# Nanobody designs against a KANL3/Tex30 hydrolase-like protein

The target is a KANL3/Tex30 alpha/beta hydrolase-like domain-containing protein from Bacillota.

Target sequence: MKLAVFFPGIGYHCDKPLLYYSRKLVQEYGYEKIVTLNYTYDGKNLRGNEEKMRQAFDSLYIQAENSLKEIAFDQYEQILFISKSIGTIIASAYAKAQRIPCRHILYTPLKETYAFGHEAAVAFIGNSDPWSDVKKVADLSEKQNVKIHIYEGANHSLETKSVRDNLDILKDVMEKTSRYMEESKYERY

Starting nanobody (the binder), numbered sequentially along the chain: QVQLQESGGGLVQAGDSLRLSCAASGRTESIHAMGWFRQAPGKEREFVAGIEYIDDSTHYADFVKGRFTISRDNVKNTVYLQMNSLKPEDTAVYYCAAFGIPIFSIRAEDYDYWGQGTQVTVSS

Backbone model:
Amino acid sequence: MKLAVFFPGIGYHCDKPLLYYSRKLVQEYGYEKIVTLNYTYDGKNLRGNEEKMRQAFDSLYIQAENSLKEIAFDQYEQILFISKSIGTIIASAYAKAQRIPCRHILYTPLKETYAFGHEAAVAFIGNSDPWSDVKKVADLSEKQNVKIHIYEGANHSLETKSVRDNLDILKDVMEKTSRYMEESKYERY
Amino acid sequence: QVQLQESGGGLVQAGDSLRLSCAASGRTESIHAMGWFRQAPGKEREFVAGIEYIDDSTHYADFVKGRFTISRDNVKNTVYLQMNSLKPEDTAVYYCAAFGIPIFSIRAEDYDYWGQGTQVTVSS
Repeated sequence: MKLAVFFPGIGYHCDKPLLYYSRKLVQEYGYEKIVTLNYTYDGKNLRGNEEKMRQAFDSLYIQAENSLKEIAFDQYEQILFISKSIGTIIASAYAKAQRIPCRHILYTPLKETYAFGHEAAVAFIGNSDPWSDVKKVADLSEKQNVKIHIYEGANHSLETKSVRDNLDILKDVMEKTSRYMEESKYERY
Repeated sequence: QVQLQESGGGLVQAGDSLRLSCAASGRTESIHAMGWFRQAPGKEREFVAGIEYIDDSTHYADFVKGRFTISRDNVKNTVYLQMNSLKPEDTAVYYCAAFGIPIFSIRAEDYDYWGQGTQVTVSS
């Protein structure tokens, strides 16, 4: 009935805090099918290197296609893609290419994520994230009517140097994520 | 199905300028970047300049050295290459190309759509 698919980042796998707790939340909201992608990729130093980012994207996209090719998406009433970093580009590209009507939860999206339209999404980013020009990402998000929550001092993991701040940020992110999972987008389904 | 059509090539003298145009038609909403490549006789096709549609970020090959400028008009679905201070070494067939993946690339094999090319000849 309800499907959730997790598109992690490179090095930010599905057992990292944002994705781990999101996985628990979709279980609480009765998602009967939960798919977590797991990449094999050994490239390093991708930030700021478009060639390495393209190579990573190409590799990870093929791996996502192979992992998801047997899913009959049209048999699910609600589809939720939850993604992180480069995974936000992969999830958005895959949903567009396969014409999958789904909602997106976008953790630390990149500018390239917004090359694809999002009919229903929510995004979360830190304003100290070295992977993004946060103003540009926020502007792109707003042009698509995608609510984006910005966390002061947070990096590409939505973390600061303060453990107490990190727990507060994580709690706020999960509360907003939970609220989004509760919402209904009837005009799209 | 994206079709690309170049124009603006020709014969000029060293030091002259030319402006190349590349008009895109068909399913242009699938284009996320456009670029210019060139190929001289007996040489491999090489990247010249590119532009990303998401934020108009521009990319240039090192040999350009500020002589060429890429720009676009998104209303007309047209990309331009302004070529100034042309040298005999710039003599080549210039191709516009496009691809649909939003991560920029300078590798010709990553481009999905190609124009037929336009000849630029720079006499000494």

Every structure and effect described here comes from computational prediction, and none has been measured.

## Design 1

The change is F to G at position 104 in CDR3, where the starting binder's ring rests against target E50. The predicted effect on binding is strongly unfavorable. The variant cannot be placed reliably on the target. Glycine removes the side chain and loosens the backbone, so the loop probably loses both contact surface and shape.

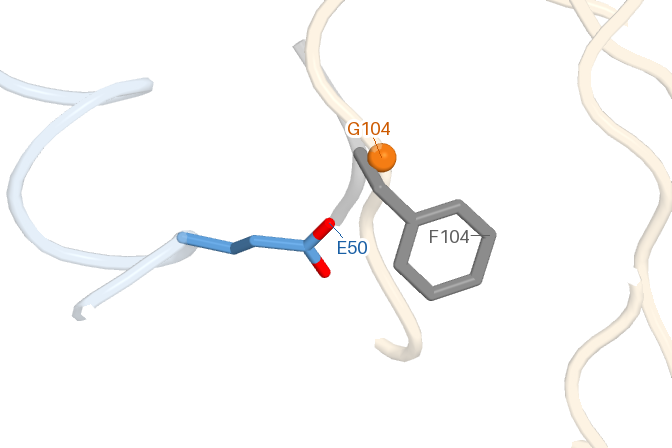
F to G at position 104 beside target E50, with the old side chain gray, the new one orange and target residues blue. Each close-up shows one of several predicted models, with close polar atoms joined by dashes; the description keeps to bonds found in a majority of the models.

## Design 2

Two changes come together: I to V at position 54 in CDR2 and I to E at position 103 in CDR3. Binder I54 touches target Y114, A115 and L140, while I103 lies against target M53, R54 and F57. With both introduced, the computed verdict is a large impairment. No dependable binding geometry emerges. Burying a carboxylate against methionine and phenylalanine is a plausible cost, though the pair does not isolate it.

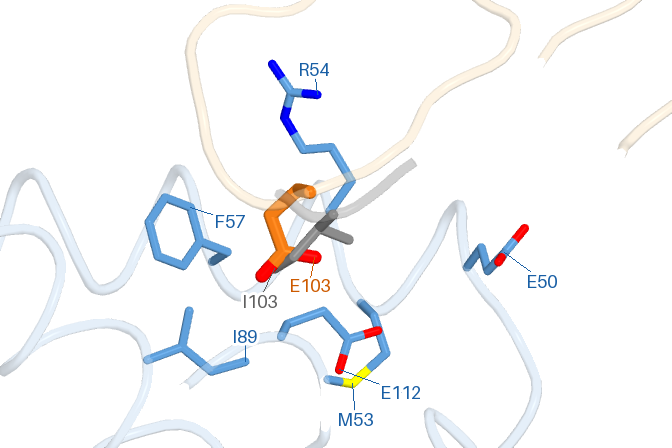
I to E at position 103, laid onto the earlier pose, with target M53, R54 and F57.

## Design 3

The change is D to N at position 55. This CDR2 aspartate forms salt bridges with target K111 and K136. According to the prediction, asparagine makes the binder far worse at holding the target. The model no longer settles on a complex. Asparagine keeps roughly the same shape but lacks the charge, which suggests that the two lysines need an acidic partner.

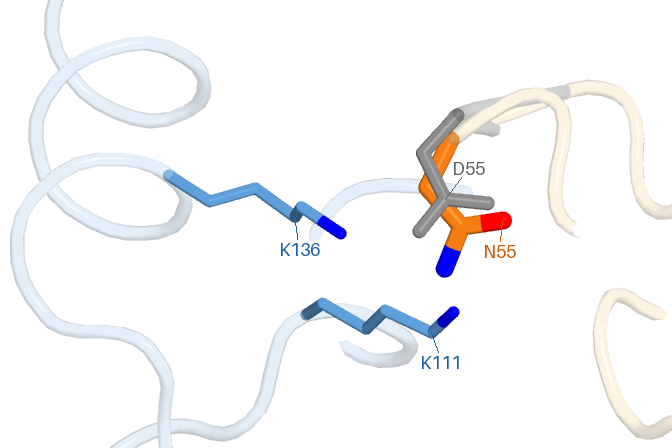
D to N at position 55, laid onto the earlier pose, with target K111 and K136.

## Design 4

The changes are E to Y at position 52 and D to W at position 55, both in CDR2. Binder E52 pairs with target K111 and sits near the like-charged target E50, while D55 bridges target K111 and K136. Given these changes, the variant is expected to fall far short of the baseline in binding. Its placement is uncertain. Losing both acids probably leaves the lysines without counter-charges, and the large rings may also crowd them.

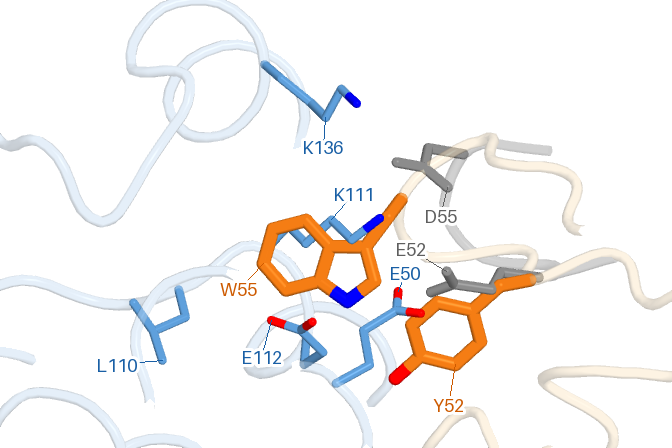
E to Y at position 52 and D to W at position 55, laid onto the earlier pose, with target E50, K111 and K136.

## Design 5

This design combines I to M at position 103 with S to A at position 105. In CDR3, I103 meets target M53, R54 and F57, and S105 only grazes target R54. The modelled outcome for target engagement is a large loss. There is no trustworthy complex to explain why such mild substitutions cost so much. Flexible methionine may fit less well than branched isoleucine, or the serine may support the loop.

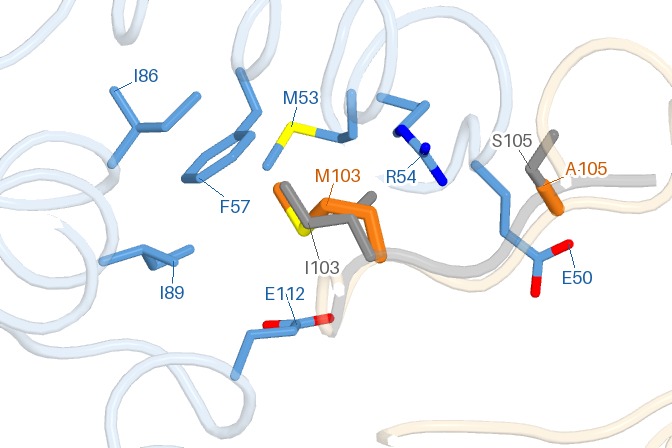
I to M at position 103 and S to A at position 105, with target M53, R54 and F57.

## Design 6

The changes are H to Y at position 32 in CDR1 and F to R at position 99 in CDR3. Binder H32 contacts target A115, and F99 brushes target R54. The predicted effect on binding is unfavorable.

Y32 keeps the A115 contact, reaches target F116 and hydrogen-bonds to target K96. However, binder R99 lies against target R54, and binder R107 now comes near it too. This crowding of positive charges may outweigh the added contacts, even though binder R27 is no longer close to the target's own R99.

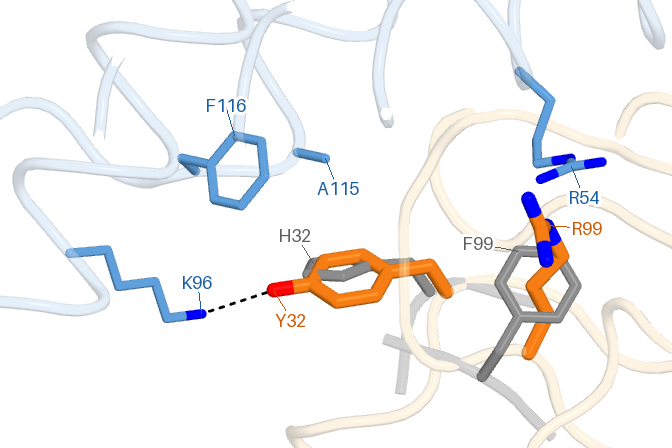
H to Y at position 32 and F to R at position 99, with target R54, K96, A115 and F116.

## Design 7

The changes are D to E at position 55 and D to G at position 110. Binder D55 pairs with target K111 and K136, and D110 in CDR3 rests against target R54. With these introduced, the predicted verdict for binding is severe impairment. The binder finds no well-defined position. Glutamate preserves the charge but may overshoot the lysines, and glycine may slacken CDR3. Either could be responsible.

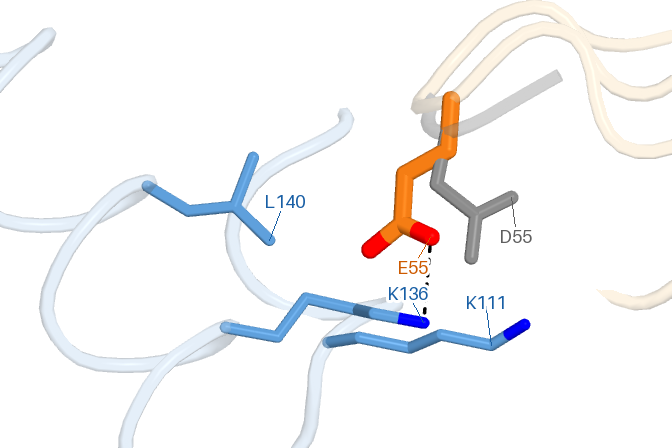
D to E at position 55, with target K111, K136 and L140.

## Design 8

The changes are H to K at position 32 and S to G at position 57. Binder H32 touches target A115, while S57 in CDR2 is just within reach of target K111 and K136. According to the prediction, the binder is about as good as before at holding the target.

K32 lies against target A115 and F116 and hydrogen-bonds to the A115 backbone, while G57 makes no lasting contact. A small gain and a small loss may cancel. The starting design remains the baseline.

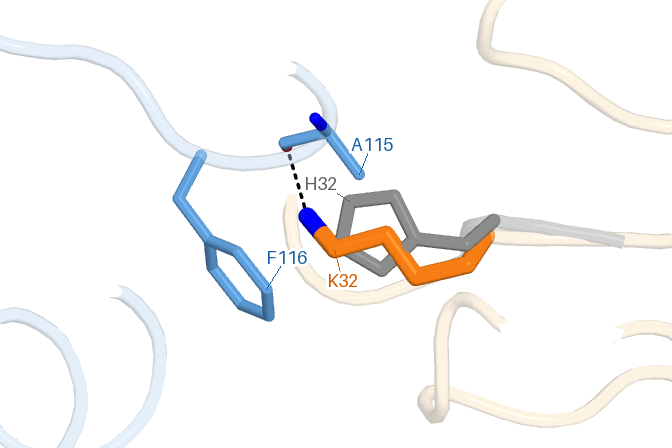
H to K at position 32, with target A115 and F116.

## Design 9

The change is I to S at position 101 in CDR3, where the isoleucine presses against target R54 and F57. Given serine, the variant is expected to surpass the baseline in binding by a wide margin.

S101 stays against target R54 and adds a hydrogen bond to it. Neighboring binder P102 gives up target E112 and gains F57 and I89. The small polar side chain seems to suit the arginine while letting the proline settle onto the hydrophobic surface. This design becomes the baseline.

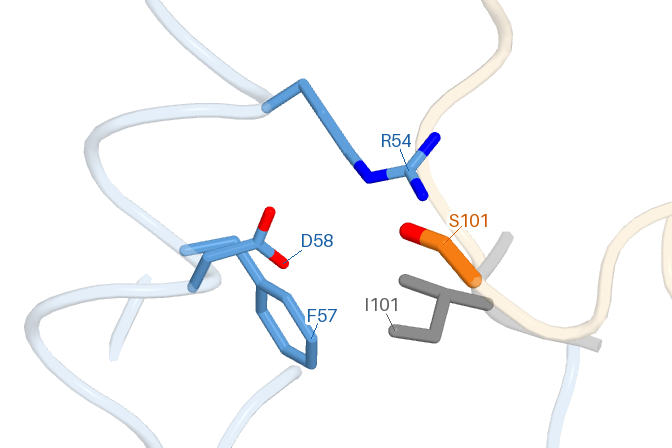
I to S at position 101, with target R54, F57 and D58.

## Design 10

The changes are I to N at position 54 and F to N at position 104. In the new baseline, binder I54 contacts target E112, A115 and L140, and F104 leans on target E50. The computed outcome for engagement is a large loss.

Binder N54 hydrogen-bonds to the backbone of target K111 but keeps only A115 of its former partners. N104 hydrogen-bonds to target E50, and binder S101 loses its hold on target R54. The new hydrogen bonds apparently do not repay the lost nonpolar packing and the disturbance to CDR3.

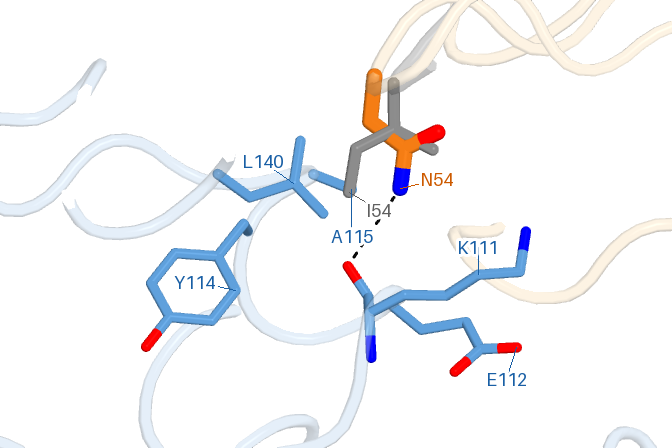
I to N at position 54, with target K111, E112, A115 and L140.

## Design 11

The same positions change again, with I to D at position 54 and F to R at position 104. The old residues touch target E112, A115 and L140, and target E50, respectively. The predicted effect on binding is strongly unfavorable. No credible arrangement of the two proteins results. Arginine could in principle pair with E50, but aspartate would face a largely nonpolar patch bordered by another acid, a likely mismatch.

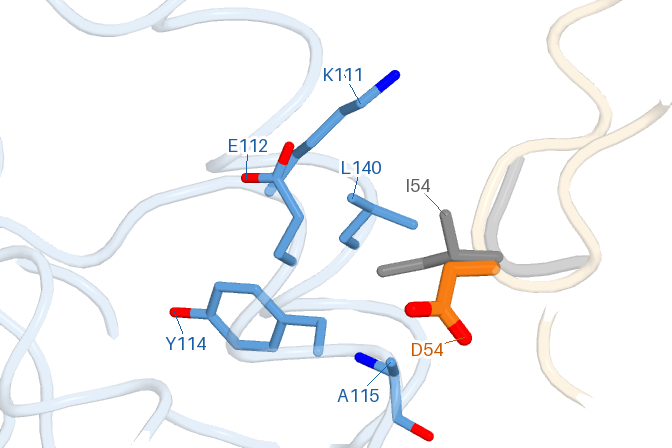
I to D at position 54, laid onto the earlier pose, with target E112, A115 and L140.

## Design 12

The changes are P to K at position 102 and S to R at position 105. Binder P102 nestles among target F57, I89 and F116, and S105 skims target R54. With both introduced, the modelled verdict for binding is a large impairment. The complex becomes too uncertain to read. Lysine probably suits the hydrophobic site poorly and removes proline's rigidity, while the new arginine may repel R54.

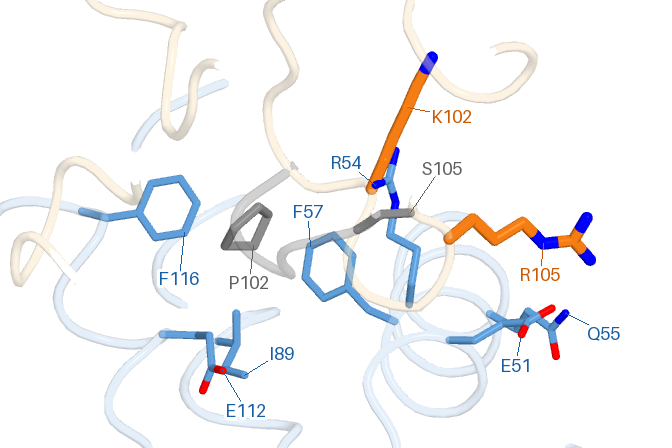
P to K at position 102 and S to R at position 105, laid onto the earlier pose, with target R54, F57, I89 and F116.

## Design 13

The changes are H to L at position 32 and D to R at position 110. Binder H32 now touches target A115 and F116, and D110 rests on target R54 with a backbone hydrogen bond. According to the prediction, the pair makes the binder better at holding the target.

L32 keeps both nonpolar contacts. R110 forms salt bridges with target E51 and D58, which plausibly outweigh its closeness to the positive R54. Elsewhere, binder S57 gains a hydrogen bond to target K111 and P102 regains target E112, while I103 loses a backbone hydrogen bond to R54. The credit cannot be divided between the changes, and both pass into the baseline.

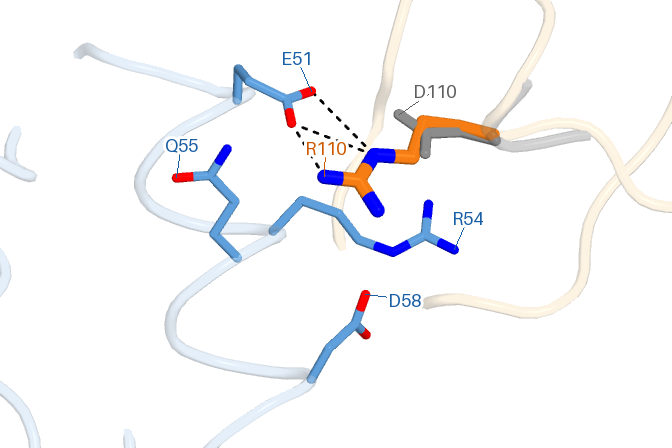
D to R at position 110, with target E51, R54 and D58.

## Design 14

The changes are S to V at position 105 and I to R at position 106, both in CDR3. Binder S105 lightly touches target E50, E51 and R54, and I106 has no consistent partner on the target. Given these changes, predicted binding falls far short of the baseline. The variant cannot be positioned with confidence, so no contacts explain the drop. One possibility is that branched valine distorts the loop where serine fits.

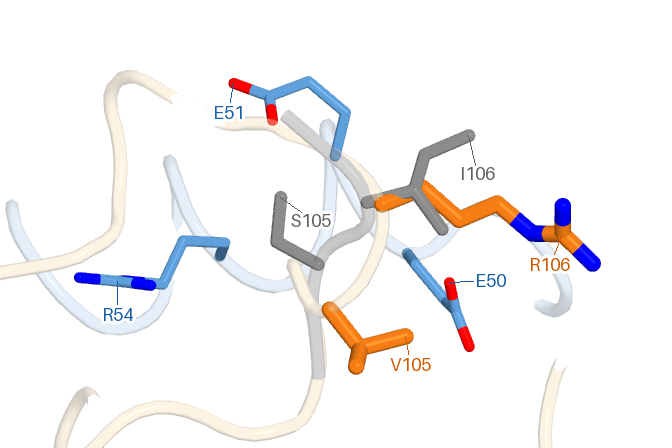
S to V at position 105 and I to R at position 106, laid onto the earlier pose, with target E50, E51 and R54.

## Design 15

The changes are S to I at position 57 and R to S at position 107. Binder S57 hydrogen-bonds to target K111, and R107 in CDR3 forms a salt bridge with target E51. The predicted outcome for engagement is a loss.

I57 touches K111 without a hydrogen bond, and S107 hardly reaches E51. Binder D55 trades its salt bridge with K111 for one with target K143, and its packing shifts from K136 to L140. Binder P102 loses target E112. Weakening the polar pairings in both loops is the likely cost.

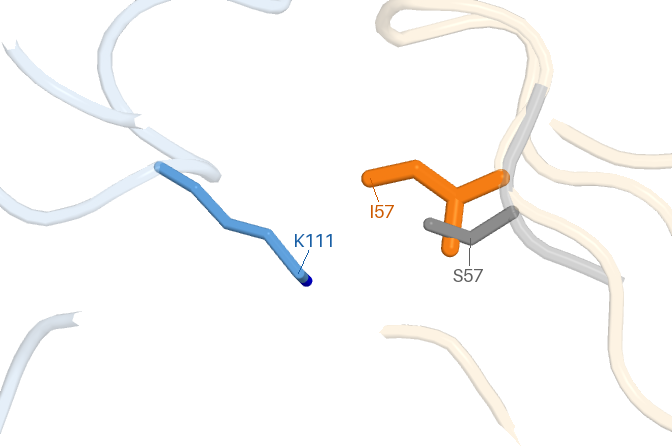
S to I at position 57, with target K111.

## Design 16

The change is F to Q at position 99, where the binder's ring makes only glancing contact with target R54. The predicted effect on binding is essentially null. Q99 is just as marginal a partner for R54, and binder P102 slips away from target E112. This peripheral position seems to tolerate a neutral replacement. The baseline keeps F99.

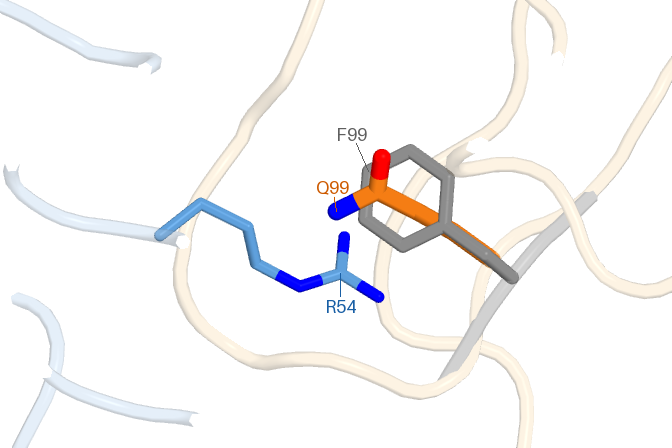
F to Q at position 99, with target R54.

## Design 17

The changes are I to V at position 54 and I to R at position 106. Binder I54 contacts target E112, A115 and L140, while I106 has no regular contact with the target. With both introduced, the computed verdict for binding is improvement.

Binder V54 sits against target Y114, A115 and L140, and R106 forms a salt bridge with target E50, although binder P102 loses target E112. Valine preserves the hydrophobic character, and arginine plausibly puts an idle position to use. Both changes are carried forward. Their success here suggests that E103 and V105 were the liabilities in designs 2 and 14, though the baselines differ.

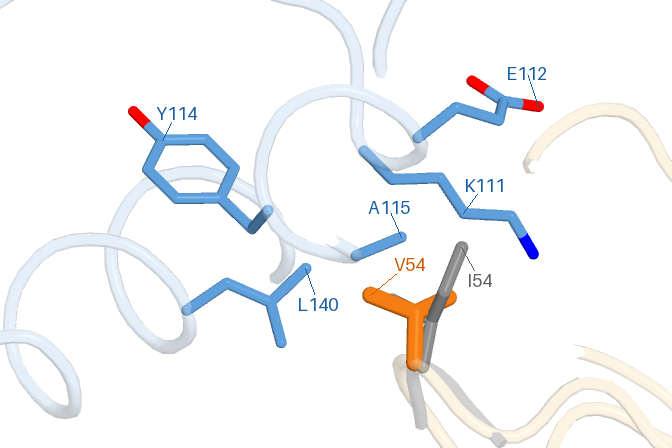
I to V at position 54, with target Y114, A115 and L140.

## Design 18

The changes are P to H at position 102 and I to Y at position 103. Binder P102 contacts target F57, I89 and F116, and I103 contacts target M53, R54, F57 and E112. According to the prediction, the pair makes the binder much worse at holding the target.

The new rings keep those partners, and H102 adds E112. However, binder L32 loses target A115 and F116, and binder E52 now lies near target E50 instead of E112. The bulkier residues may prop the binder away from the surface.

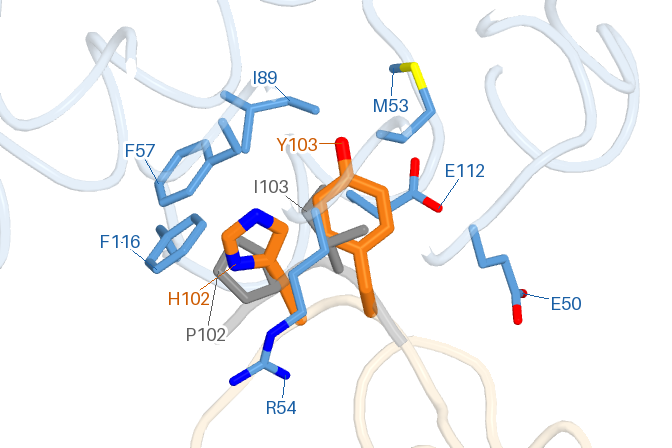
P to H at position 102 and I to Y at position 103, with target M53, R54, F57, I89 and F116.

## The best design and what the target wants

Design 17 is the best overall, with a confidently modelled interface and predicted binding far better than the start. It carries L32, V54, S101, R106 and R110.

Final sequence: QVQLQESGGGLVQAGDSLRLSCAASGRTESILAMGWFRQAPGKEREFVAGIEYVDDSTHYADFVKGRFTISRDNVKNTVYLQMNSLKPEDTAVYYCAAFGSPIFSRRAERYDYWGQGTQVTVSS

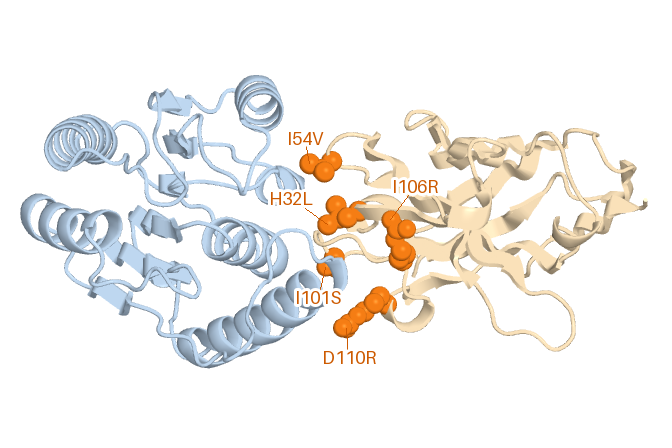
The whole final complex, with the target pale blue, the binder pale orange and side chains that differ from the start as orange spheres.

The predictions favor a compact hydrophobic center in CDR3. Binder P102 and I103 cover target M53, F57, I89 and F116, with F104 resting on target E50. Beside them, position 101 does better with a small hydrogen-bonding partner for target R54, the only change shown to give a large predicted gain by itself. Nonpolar binder L32 and V54 extend the contact across target Y114, A115, F116 and L140.

Around this center, the predictions favor complementary charges. Binder R106, R107 and R110 meet the acidic target residues E50, E51 and D58. In CDR2, binder E52 pairs with target K111, while D55 and the hydroxyl of S57 engage both K111 and K136.

The clearest things to avoid are removing the charge at binder position 55 and stripping the side chain from 104. Evidence from paired changes also argues against polar residues at 54, charged or bulky ones at 102 and 103, replacing S105, and adding a positive charge near target R54 with no acid to pair with.